A lone phenylalanine sits on a loop amid glutamates and arginines in one patch of glutathione S-transferase TCHQD from Arabidopsis thaliana. This protein is our target, and the binder is a 123-residue nanobody. Every structure and every effect on binding described here is computed, not measured.

The target: MQLYHHPYSIDSQRVRLALEEKGIDYTSYHVNPITGKHMDPSFFRMNPNAKLPVFRNGSHIILDTIEIIEYLERIAEVSSGIEDATFNREVVEWMRKIREWESKLFTLAHIPDNRRLYVSKFLRMVVIARMAESPDLASAYHRKLREAYDTEDKLKDPGALRRSKDHLLRLLDEVETKLEGTTYLAGNEFSMADVMLIPVLARLSLLDLEEEYISSRKNLAEYWALVRRRPSYKKVIGRYFNGWRKYATLVKTWMFVRVRSLLRKY

The starting nanobody: QVQLQESGGGLVQPGGSLRLSCAASGFTFSSYAMSWVRQAPGEGREWVSSISGSGGSTYYADSVKGRFTIARDNVKNTLYLLMDSLKSDDTAVYYCARDYRYTGSYDEYFDYWGQGTQVTVSS

Computed backbone of the complex, before any changes:
Amino acid sequence: MQLYHHPYSIDSQRVRLALEEKGIDYTSYHVNPITGKHMDPSFFRMNPNAKLPVFRNGSHIILDTIEIIEYLERIAEVSSGIEDATFNREVVEWMRKIREWESKLFTLAHIPDNRRLYVSKFLRMVVIARMAESPDLASAYHRKLREAYDTEDKLKDPGALRRSKDHLLRLLDEVETKLEGTTYLAGNEFSMADVMLIPVLARLSLLDLEEEYISSRKNLAEYWALVRRRPSYKKVIGRYFNGWRKYATLVKTWMFVRVRSLLRKY
Amino acid sequence: QVQLQESGGGLVQPGGSLRLSCAASGFTFSSYAMSWVRQAPGEGREWVSSISGSGGSTYYADSVKGRFTIARDNVKNTLYLLMDSLKSDDTAVYYCARDYRYTGSYDEYFDYWGQGTQVTVSS
């Protein structure tokens, strides 16, 4: 089983947490989306939406995060010998609800405009170069250009940003209320609902927003402290929030983008 | 209010083709797996095909594999069933069904159904 991902991608973290919690072995391939490596023609042919993660088992490729997790649930059920396992409806409803929050728009709104626009320009130039190099993929690359411009337009819309923040606040309030009665999101045992939520909380921590969104909620704060002690969290997220790895990734990424931009070799 | 409305059924000769549509409203369409289920006269319901919420995974009953194609348009909130090489055995009422799970399966977890559209394959 192979996973193409990036350690700082929310959906990549979700899939990796699911793999680690289920004890499923996989081969990890890092793909940095800020450098435009996910737009390389060979990767793009496998993944025309150019989104991470990409899960592969033989000839079977799964691109959607929840589809990957549900596939892993089935594999775990077969391996454990539980033939009549029933999906927990509450877990599925939480996974759906958490997915509906637009994490990309929220994240980009917390990055300084000049840095965000510099990277956005670089990535658009990469896409234009790939269209010229691979005419058979031009339609799919053109779709990615439109998505990039649409995202930039949304970032200029104060209403869209306010709605994204309000949505997150409502989601976290629902989680706070639920955690009043349970240890984990869908009950007293860890589930795939927690796998969907934990990377959201980790993103808030990465953006220095814990005080505003997490610490202000007693039950959520206790939950956050609890889940960070899990071995899966430490391996998938905690290890990469270490200053050395975070710093090394930032330096490599920024140098790559700057050198390629200065040389105009996209 | 969840609503599913099938269309595109009709009379066709053996070997012919039809495209069924299912217009969905009242829910976030892309968050649910969708299925086609058929019921022949005097018989029980038979699962035909399923598609995941993203459209990334498709599943077919052995009786239709290679002849039928399930598709969805998450912008138009529409489910499709493209039926080729139709046989008299394909005569049935075809129903659009919503799965409460994201990925479709053989285990029917359908919580909402359409009214059905009649497909008749007659020589």
């Amino acid at each position: 089983m192979q996973l193409y991902h990036h350690p700082y991608s929310i959906d990549s973290q979700r899939v990796r947490l699911a793999l680690e919690e289920k004890g499923i072995d996989y081969t990890s391939y890092h793909v940095n989306p800020i450098t435009g490596k996910h737009m390389d023609p060979s990767f793009f042919r496998m993944n025309p939406n150019a989104k991470l993660p990409v899960f592969r088992n033989g000839s079977h490729i799964i691109l959607d995060t929840i589809e990957i997790i549900e596939y892993l649930e089935r594999i775990a059920e077969v391996s454990s010998g539980i033939e009549d396992a029933t999906f927990n409806r509450e877990v599925v409803e939480w996974m759906r609800k958490i997915r509906e929050w637009e994490s990309k728009l929220f994240t980009l709104a917390h990055i300084p405009d000049n840095r965000r626009l510099y990277v956005s320009k670089f990535l658009r130039m990469v896409v234009i170069a790939r269209m010229a190099e691979s005419p058979d993929l031009a339609s799919a690359y053109h779709r990615k250009l439109r998505e990039a411009y649409d995202t930039e337009d949304k970032l200029k819309d104060p209403g869209a940003l306010r709605r994204s923040k309000d949505h997150l606040l409502r989601l976290l309030d629902e989680v706070e209320t639920k955690l009043e009665g349970t240890t984990y999101l869908a009950g007293n045992e860890f589930s795939m609902a927690d796998v969907m939520l934990i990377p959201v909380l980790a993103r808030l921590s990465l953006l220095d927003l814990e005080e505003e969104y997490i610490s202000s909620r007693k039950n959520l704060a206790e939950y956050w402290a609890l889940v960070r002690r899990r071995p899966s969290y430490k391996k998938v997220i905690g290890r990469y929030f270490n200053g050395w790895r975070k710093y090394a990734t930032l330096v490599k990424t920024w140098m790559f983008v700057r050198v390629r931009s200065l040389l105009r070799k996209y | 209010q969840v609503q599913l409305q099938e269309s595109g059924g009709g009379l066709v000769q053996p070997g012919g083709s039809l495209r069924l549509s299912c217009a969905a409203s009242g829910f976030t369409f892309s968050s649910y797996a969708m299925s086609w289920v058929r019921q022949a006269p005097g018989e029980g319901r038979e699962w035909v095909s399923s598609i995941s919420g993203s459209g990334g995974s498709t599943y077919y009953a052995d009786s239709v594999k290679g002849r039928f194609t399930i598709a969805r348009d998450n912008v138009k909130n529409t489910l499709y069933l493209l039926m080729d090489s139709l046989k008299s055995d394909d005569t049935a009422v075809y129903y659009c069904a919503r799965d409460y799970r994201y990925t479709g399966s053989y285990d029917e977890y359908f919580d909402y159904w359409g009214q059905g559209t009649q497909v008749t394959v007659s020589s």

Numbering runs sequentially along each chain, not by an antibody scheme. All edits are to the binder, whose binding loops are CDR1, CDR2 and CDR3. The starting nanobody, our first working design, cannot be placed reliably on the target.

How does changing threonine 103 to serine and glycine 104 to proline, both in CDR3, affect this binder? It probably does just as poorly as the working design. Neither has a dependable pose from which to read contacts, and the edits are dropped.

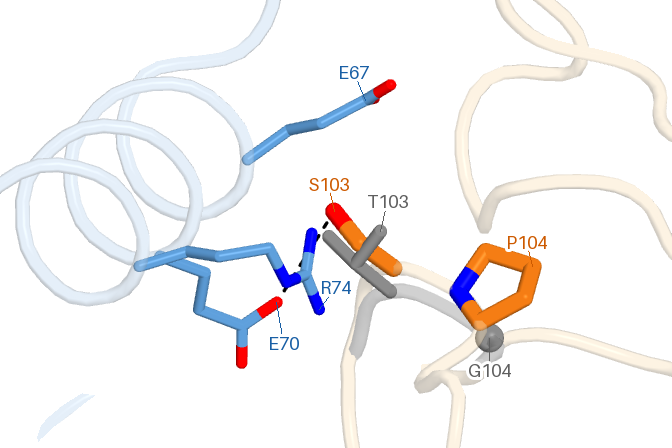
Threonine 103 to serine and glycine 104 to proline, with old side chains gray, new ones orange, and target Glu67, Glu70 and Arg74 blue. In every panel, a dashed line is a polar contact in that particular model; the text follows the consensus of the predictions, so the two can differ.

If we pair threonine 103 to serine with serine 31 to arginine in CDR1, should we expect improvement? No, the prediction is equally poor. The nanobody still finds no convincing position, so the starting sequence stays.

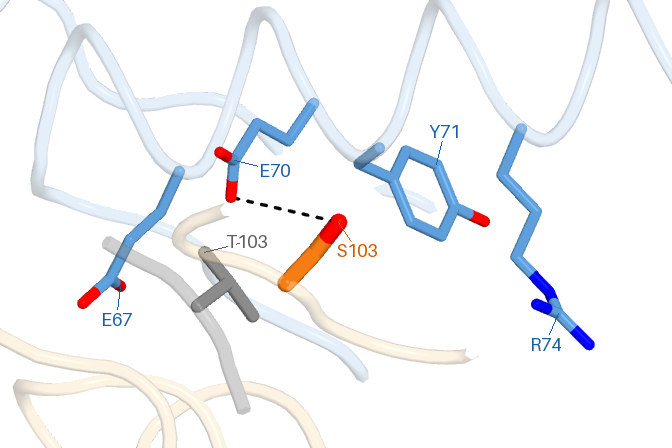
Threonine 103 to serine, with target Glu67, Glu70, Tyr71 and Arg74.

How is binding affected by threonine 103 to serine, serine 105 to aspartate and aspartate 107 to lysine, all in CDR3? Positively, the prediction says. A pose emerges in which Ser103 rests against target Glu67 and Glu70, hydrogen bonding to Glu70 through both backbone and hydroxyl. Asp105 forms a salt bridge with target Arg74, while Lys107 makes no lasting contact. Since Ser103 does not rescue either earlier round, the combination may be what matters. All three edits enter the working design.

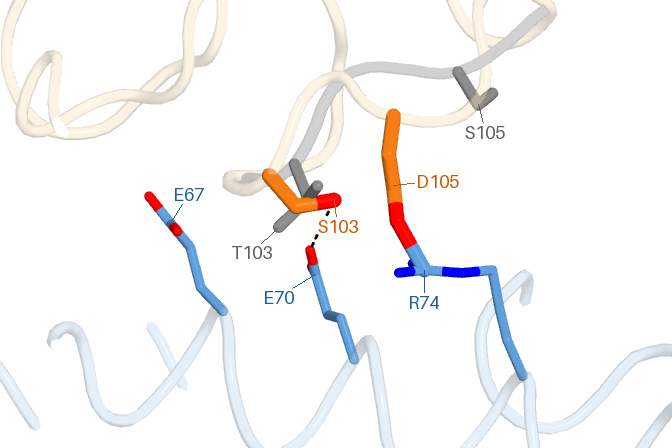
Threonine 103 to serine and serine 105 to aspartate, with target Glu67, Glu70 and Arg74.

How does the binder fare with glycine 53 to serine in CDR2, plus tyrosine 106 to tryptophan and tyrosine 109 to glutamate in CDR3? It probably outperforms the working design by a wide margin. Where glycine has no steady contact, Ser53 gives target Glu67 backbone and side-chain hydrogen bonds, just the donors a carboxylate needs. Trp106 lies against target Arg74, as the tyrosine does. Position 109 gives up target Phe87 and only grazes Arg89.

Nearby, binder Ser54 gains a backbone bond to Glu67 as Ser57 loses its bond there, and binder Tyr102 leaves target Asp64 for Val92 and Arg96. The cluster around Glu67 plausibly helps, though no edit is tested alone. All three are kept.

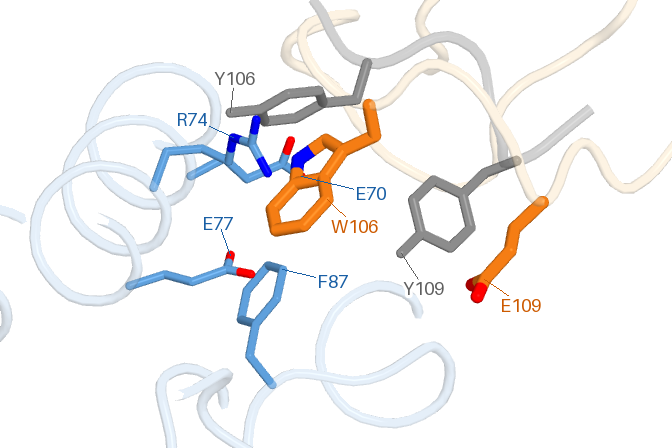
Tyrosine 106 to tryptophan and tyrosine 109 to glutamate, with target Glu70, Arg74, Glu77 and Phe87.

Should we expect serine 54 to lysine in CDR2 to improve the binder? No, expect a steep decline. The backbone bond to target Glu67 survives, but the hydroxyl's bond disappears. Lysine lies against target Asp64 and brings its positive charge close to Arg99, while binder Ser31 and Tyr102 lose their packing against target Arg96 and Val92, respectively. The missing hydroxyl, added bulk and repulsion may all contribute. Ser54 stays.

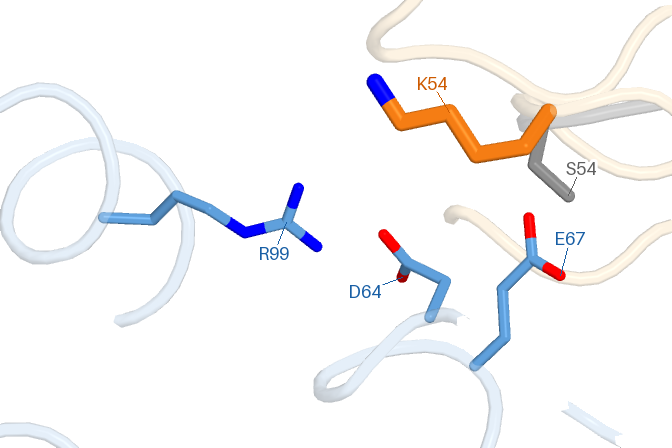
Serine 54 to lysine, with target Asp64, Glu67 and Arg99.

What happens to binding with tyrosine 100 to tryptophan, aspartate 105 to tyrosine and tyrosine 112 to serine, all in CDR3? It is predicted to improve. Trp100 preserves the packing against target Asn88, Arg89 and Val92 and the backbone bond to Arg96. Tyr105 gives up the salt bridge but still leans on target Arg74, so that charge pair appears dispensable. Position 112 has no stable contact either way. Larger rings may cover the arginines and valine more fully, though the contacts do not single out a cause. These edits carry forward.

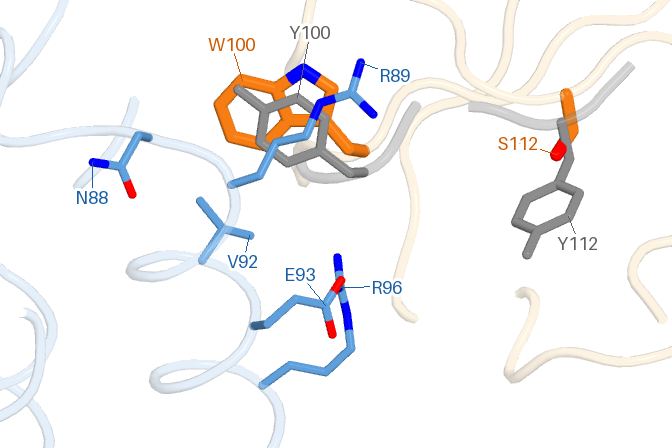
Tyrosine 100 to tryptophan and tyrosine 112 to serine, with target Asn88, Arg89, Val92 and Arg96.

How does the design compare after serine 35 to asparagine in CDR1, with glutamate 108 to proline and glutamate 109 to tyrosine in CDR3? It probably underperforms the working design. None of the old residues touches the target steadily, and among the new ones only Tyr109 does, hydrogen bonding to Glu83. Binder Asp111 and Arg98 both approach target Arg89, the latter with a like charge. These contacts do not clearly explain the decline, and the edits are discarded.

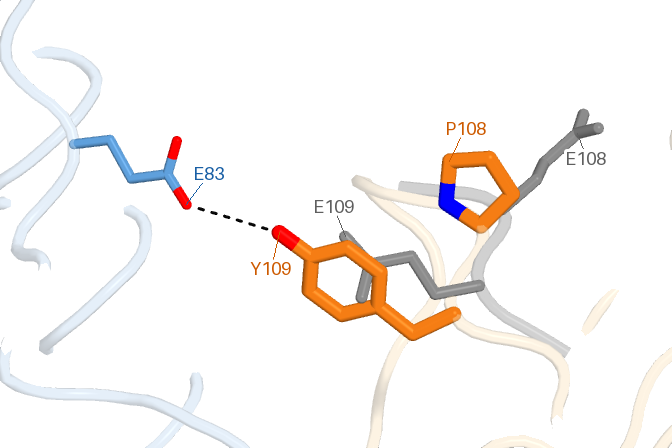
Glutamate 109 to tyrosine and glutamate 108 to proline, with target Glu83.

Would serine 35 to asparagine alone improve the binder? No, expect no meaningful change. Position 35 remains out of contact, while binder Tyr105 gains a hydrogen bond to target His60. Binder Arg98 and Asp111 again approach target Arg89, which suggests that the previous decline involves the CDR3 edits instead of this shift. The working design stands.

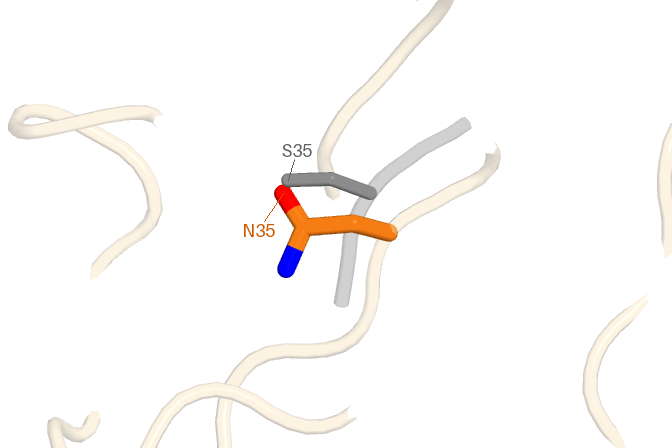
Serine 35 to asparagine, with no target residue near enough to draw.

How is binding affected by serine 57 to threonine in CDR2 and glycine 104 to asparagine in CDR3? Hardly at all, by the prediction. Either small hydroxyl residue merely brushes target His60, and Asn104 loses glycine's faint touch on Glu70. Binder Arg101, Ser103 and Trp106 stop packing against Glu70, while Tyr105 starts and Trp106 reaches target Glu73. The exchanges seem to balance, and neither edit is kept.

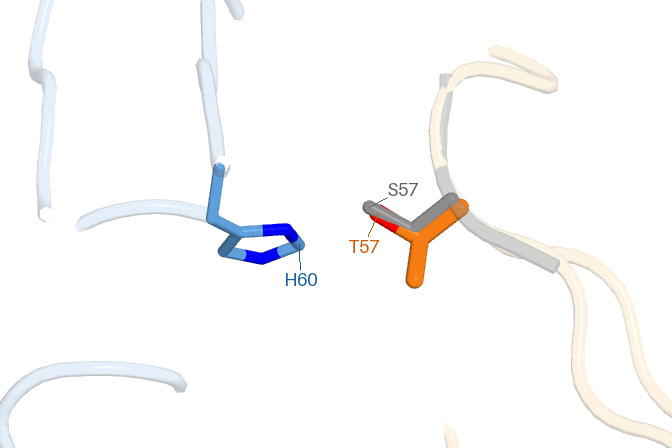
Serine 57 to threonine, with target His60.

Where do glutamate 108 to proline and glutamate 109 to aspartate leave this binder? It probably matches the working design. Position 108 stays off the target. Asp109 makes a salt bridge to target Arg89 that glutamate lacks, while binder Ser103 loses packing against Glu70. Exposed salt bridges often gain little over contact with water, which may apply here. Both edits are set aside.

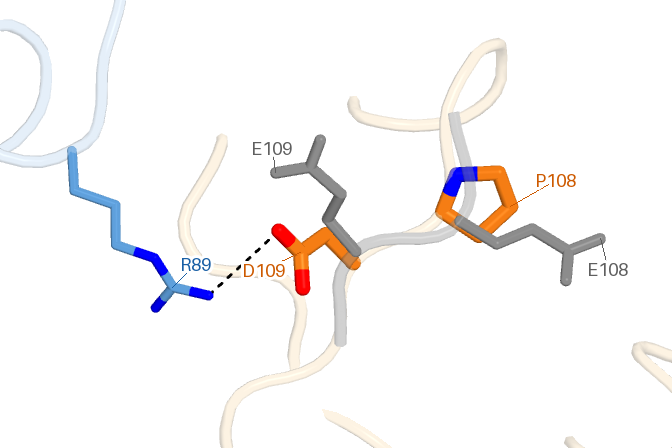
Glutamate 109 to aspartate and glutamate 108 to proline, with target Arg89.

If we introduce threonine 28 to lysine and serine 35 to asparagine in CDR1, with serine 57 to glutamine in CDR2, should the binder improve? Yes, improvement is expected. Where serine only skims target His60, the longer glutamine hydrogen bonds to it and to the backbone of Ile61, both in a strand. Lys28 newly grazes target Glu100, an opposite charge, and Asn35 remains out of contact. Either new interaction could contribute, and all three edits join the working design.

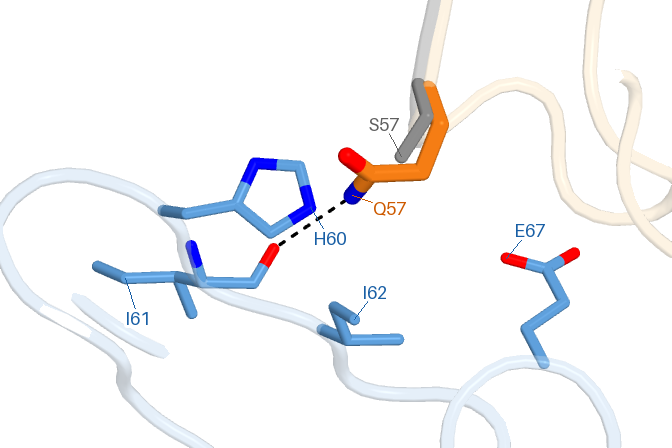
Serine 57 to glutamine, with target His60, Ile61, Ile62 and Glu67.

How does binding respond to serine 54 to tyrosine and glutamine 57 to tryptophan? Negatively, as modelled. Trp57 lies against target His60 and Ile61, retaining the bond to Ile61's backbone but losing the one to His60. Tyr54 reaches target Leu63 and keeps only its backbone bond to Glu67. Binder Ser52 also lets go of Glu67, though Tyr102 gains a bond to target Arg96. As with lysine, a large residue at 54 seems to disturb the serine cluster, but Trp57 may share the blame. Neither edit is retained.

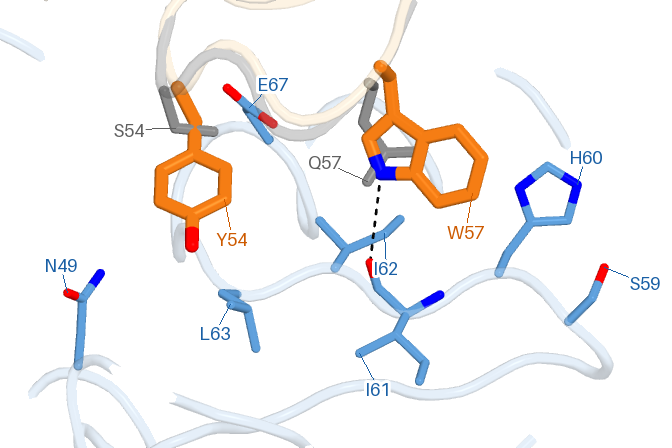
Glutamine 57 to tryptophan and serine 54 to tyrosine, with target His60, Ile61, Leu63 and Glu67.

How does the binder compare after glutamine 57 to threonine, glycine 104 to asparagine and glutamate 108 to proline? It probably stays level with the working design. Thr57 forfeits both of glutamine's hydrogen bonds, and positions 104 and 108 remain unengaged. Binder Ser52 loses packing against target Glu67, but Tyr105 gains bonds to target His60 and Arg74, perhaps compensating. Nothing is carried forward.

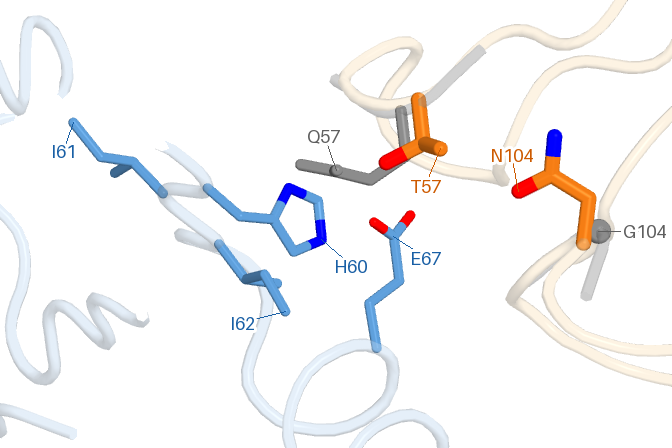
Glutamine 57 to threonine and glycine 104 to asparagine, with target His60, Ile61, Ile62 and Glu67.

Should we expect a gain from glutamine 57 to serine, glycine 104 to serine and glutamate 108 to proline? No, expect much the same result. Ser57 only brushes target His60, and positions 104 and 108 still lack steady contact. Binder Ser52 again loses its packing, while Tyr105 gains a backbone bond to target Arg74. Glutamine's bonds thus look replaceable, and the working design is unchanged.

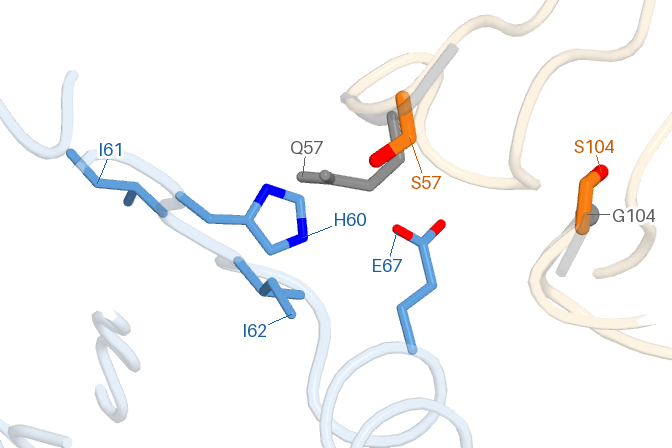
Glutamine 57 to serine and glycine 104 to serine, with target His60, Ile61, Ile62 and Glu67.

The best design overall comes from round eleven. It has a confidently modelled interface and is predicted to be far better than the start.

Its sequence: QVQLQESGGGLVQPGGSLRLSCAASGFKFSSYAMNWVRQAPGEGREWVSSISSSGGQTYYADSVKGRFTIARDNVKNTLYLLMDSLKSDDTAVYYCARDWRYSGYWKEEFDSWGQGTQVTVSS

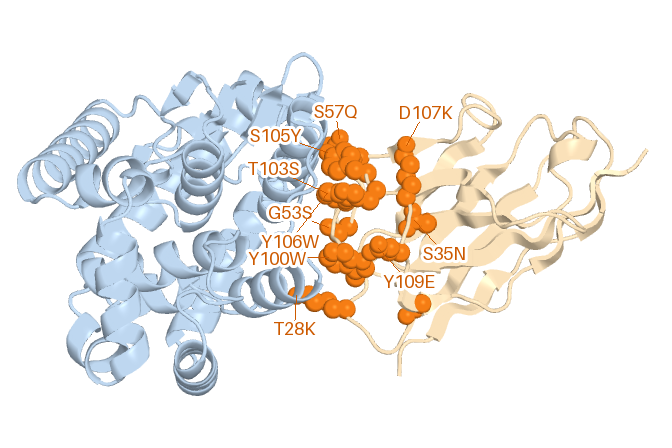
The whole final complex, with the target pale blue, the binder pale orange and side chains that differ from the start as orange spheres.

What does this target want from a binder? The predictions favor small hydrogen bond donors at its glutamates: binder Ser52, Ser53 and Ser54 around Glu67, and Ser103 at Glu70. They favor aromatic rings along its arginines and hydrophobic residues: binder Trp100 against Arg89 and Val92, Tyr102 against Ile66, Val92 and Arg96, Tyr32 against Arg96, and Tyr105 and Trp106 against Arg74. Binder Asp111 adds a salt bridge to target Arg89, and glutamine at 57 suits the strand at His60, although smaller polar residues appear tolerated.

The predictions argue against a bulky or positive side chain at binder position 54 and, less certainly, against tyrosine at 109. Above all, they discourage trading the hydrogen bonds around target Glu67 for extra packing nearby.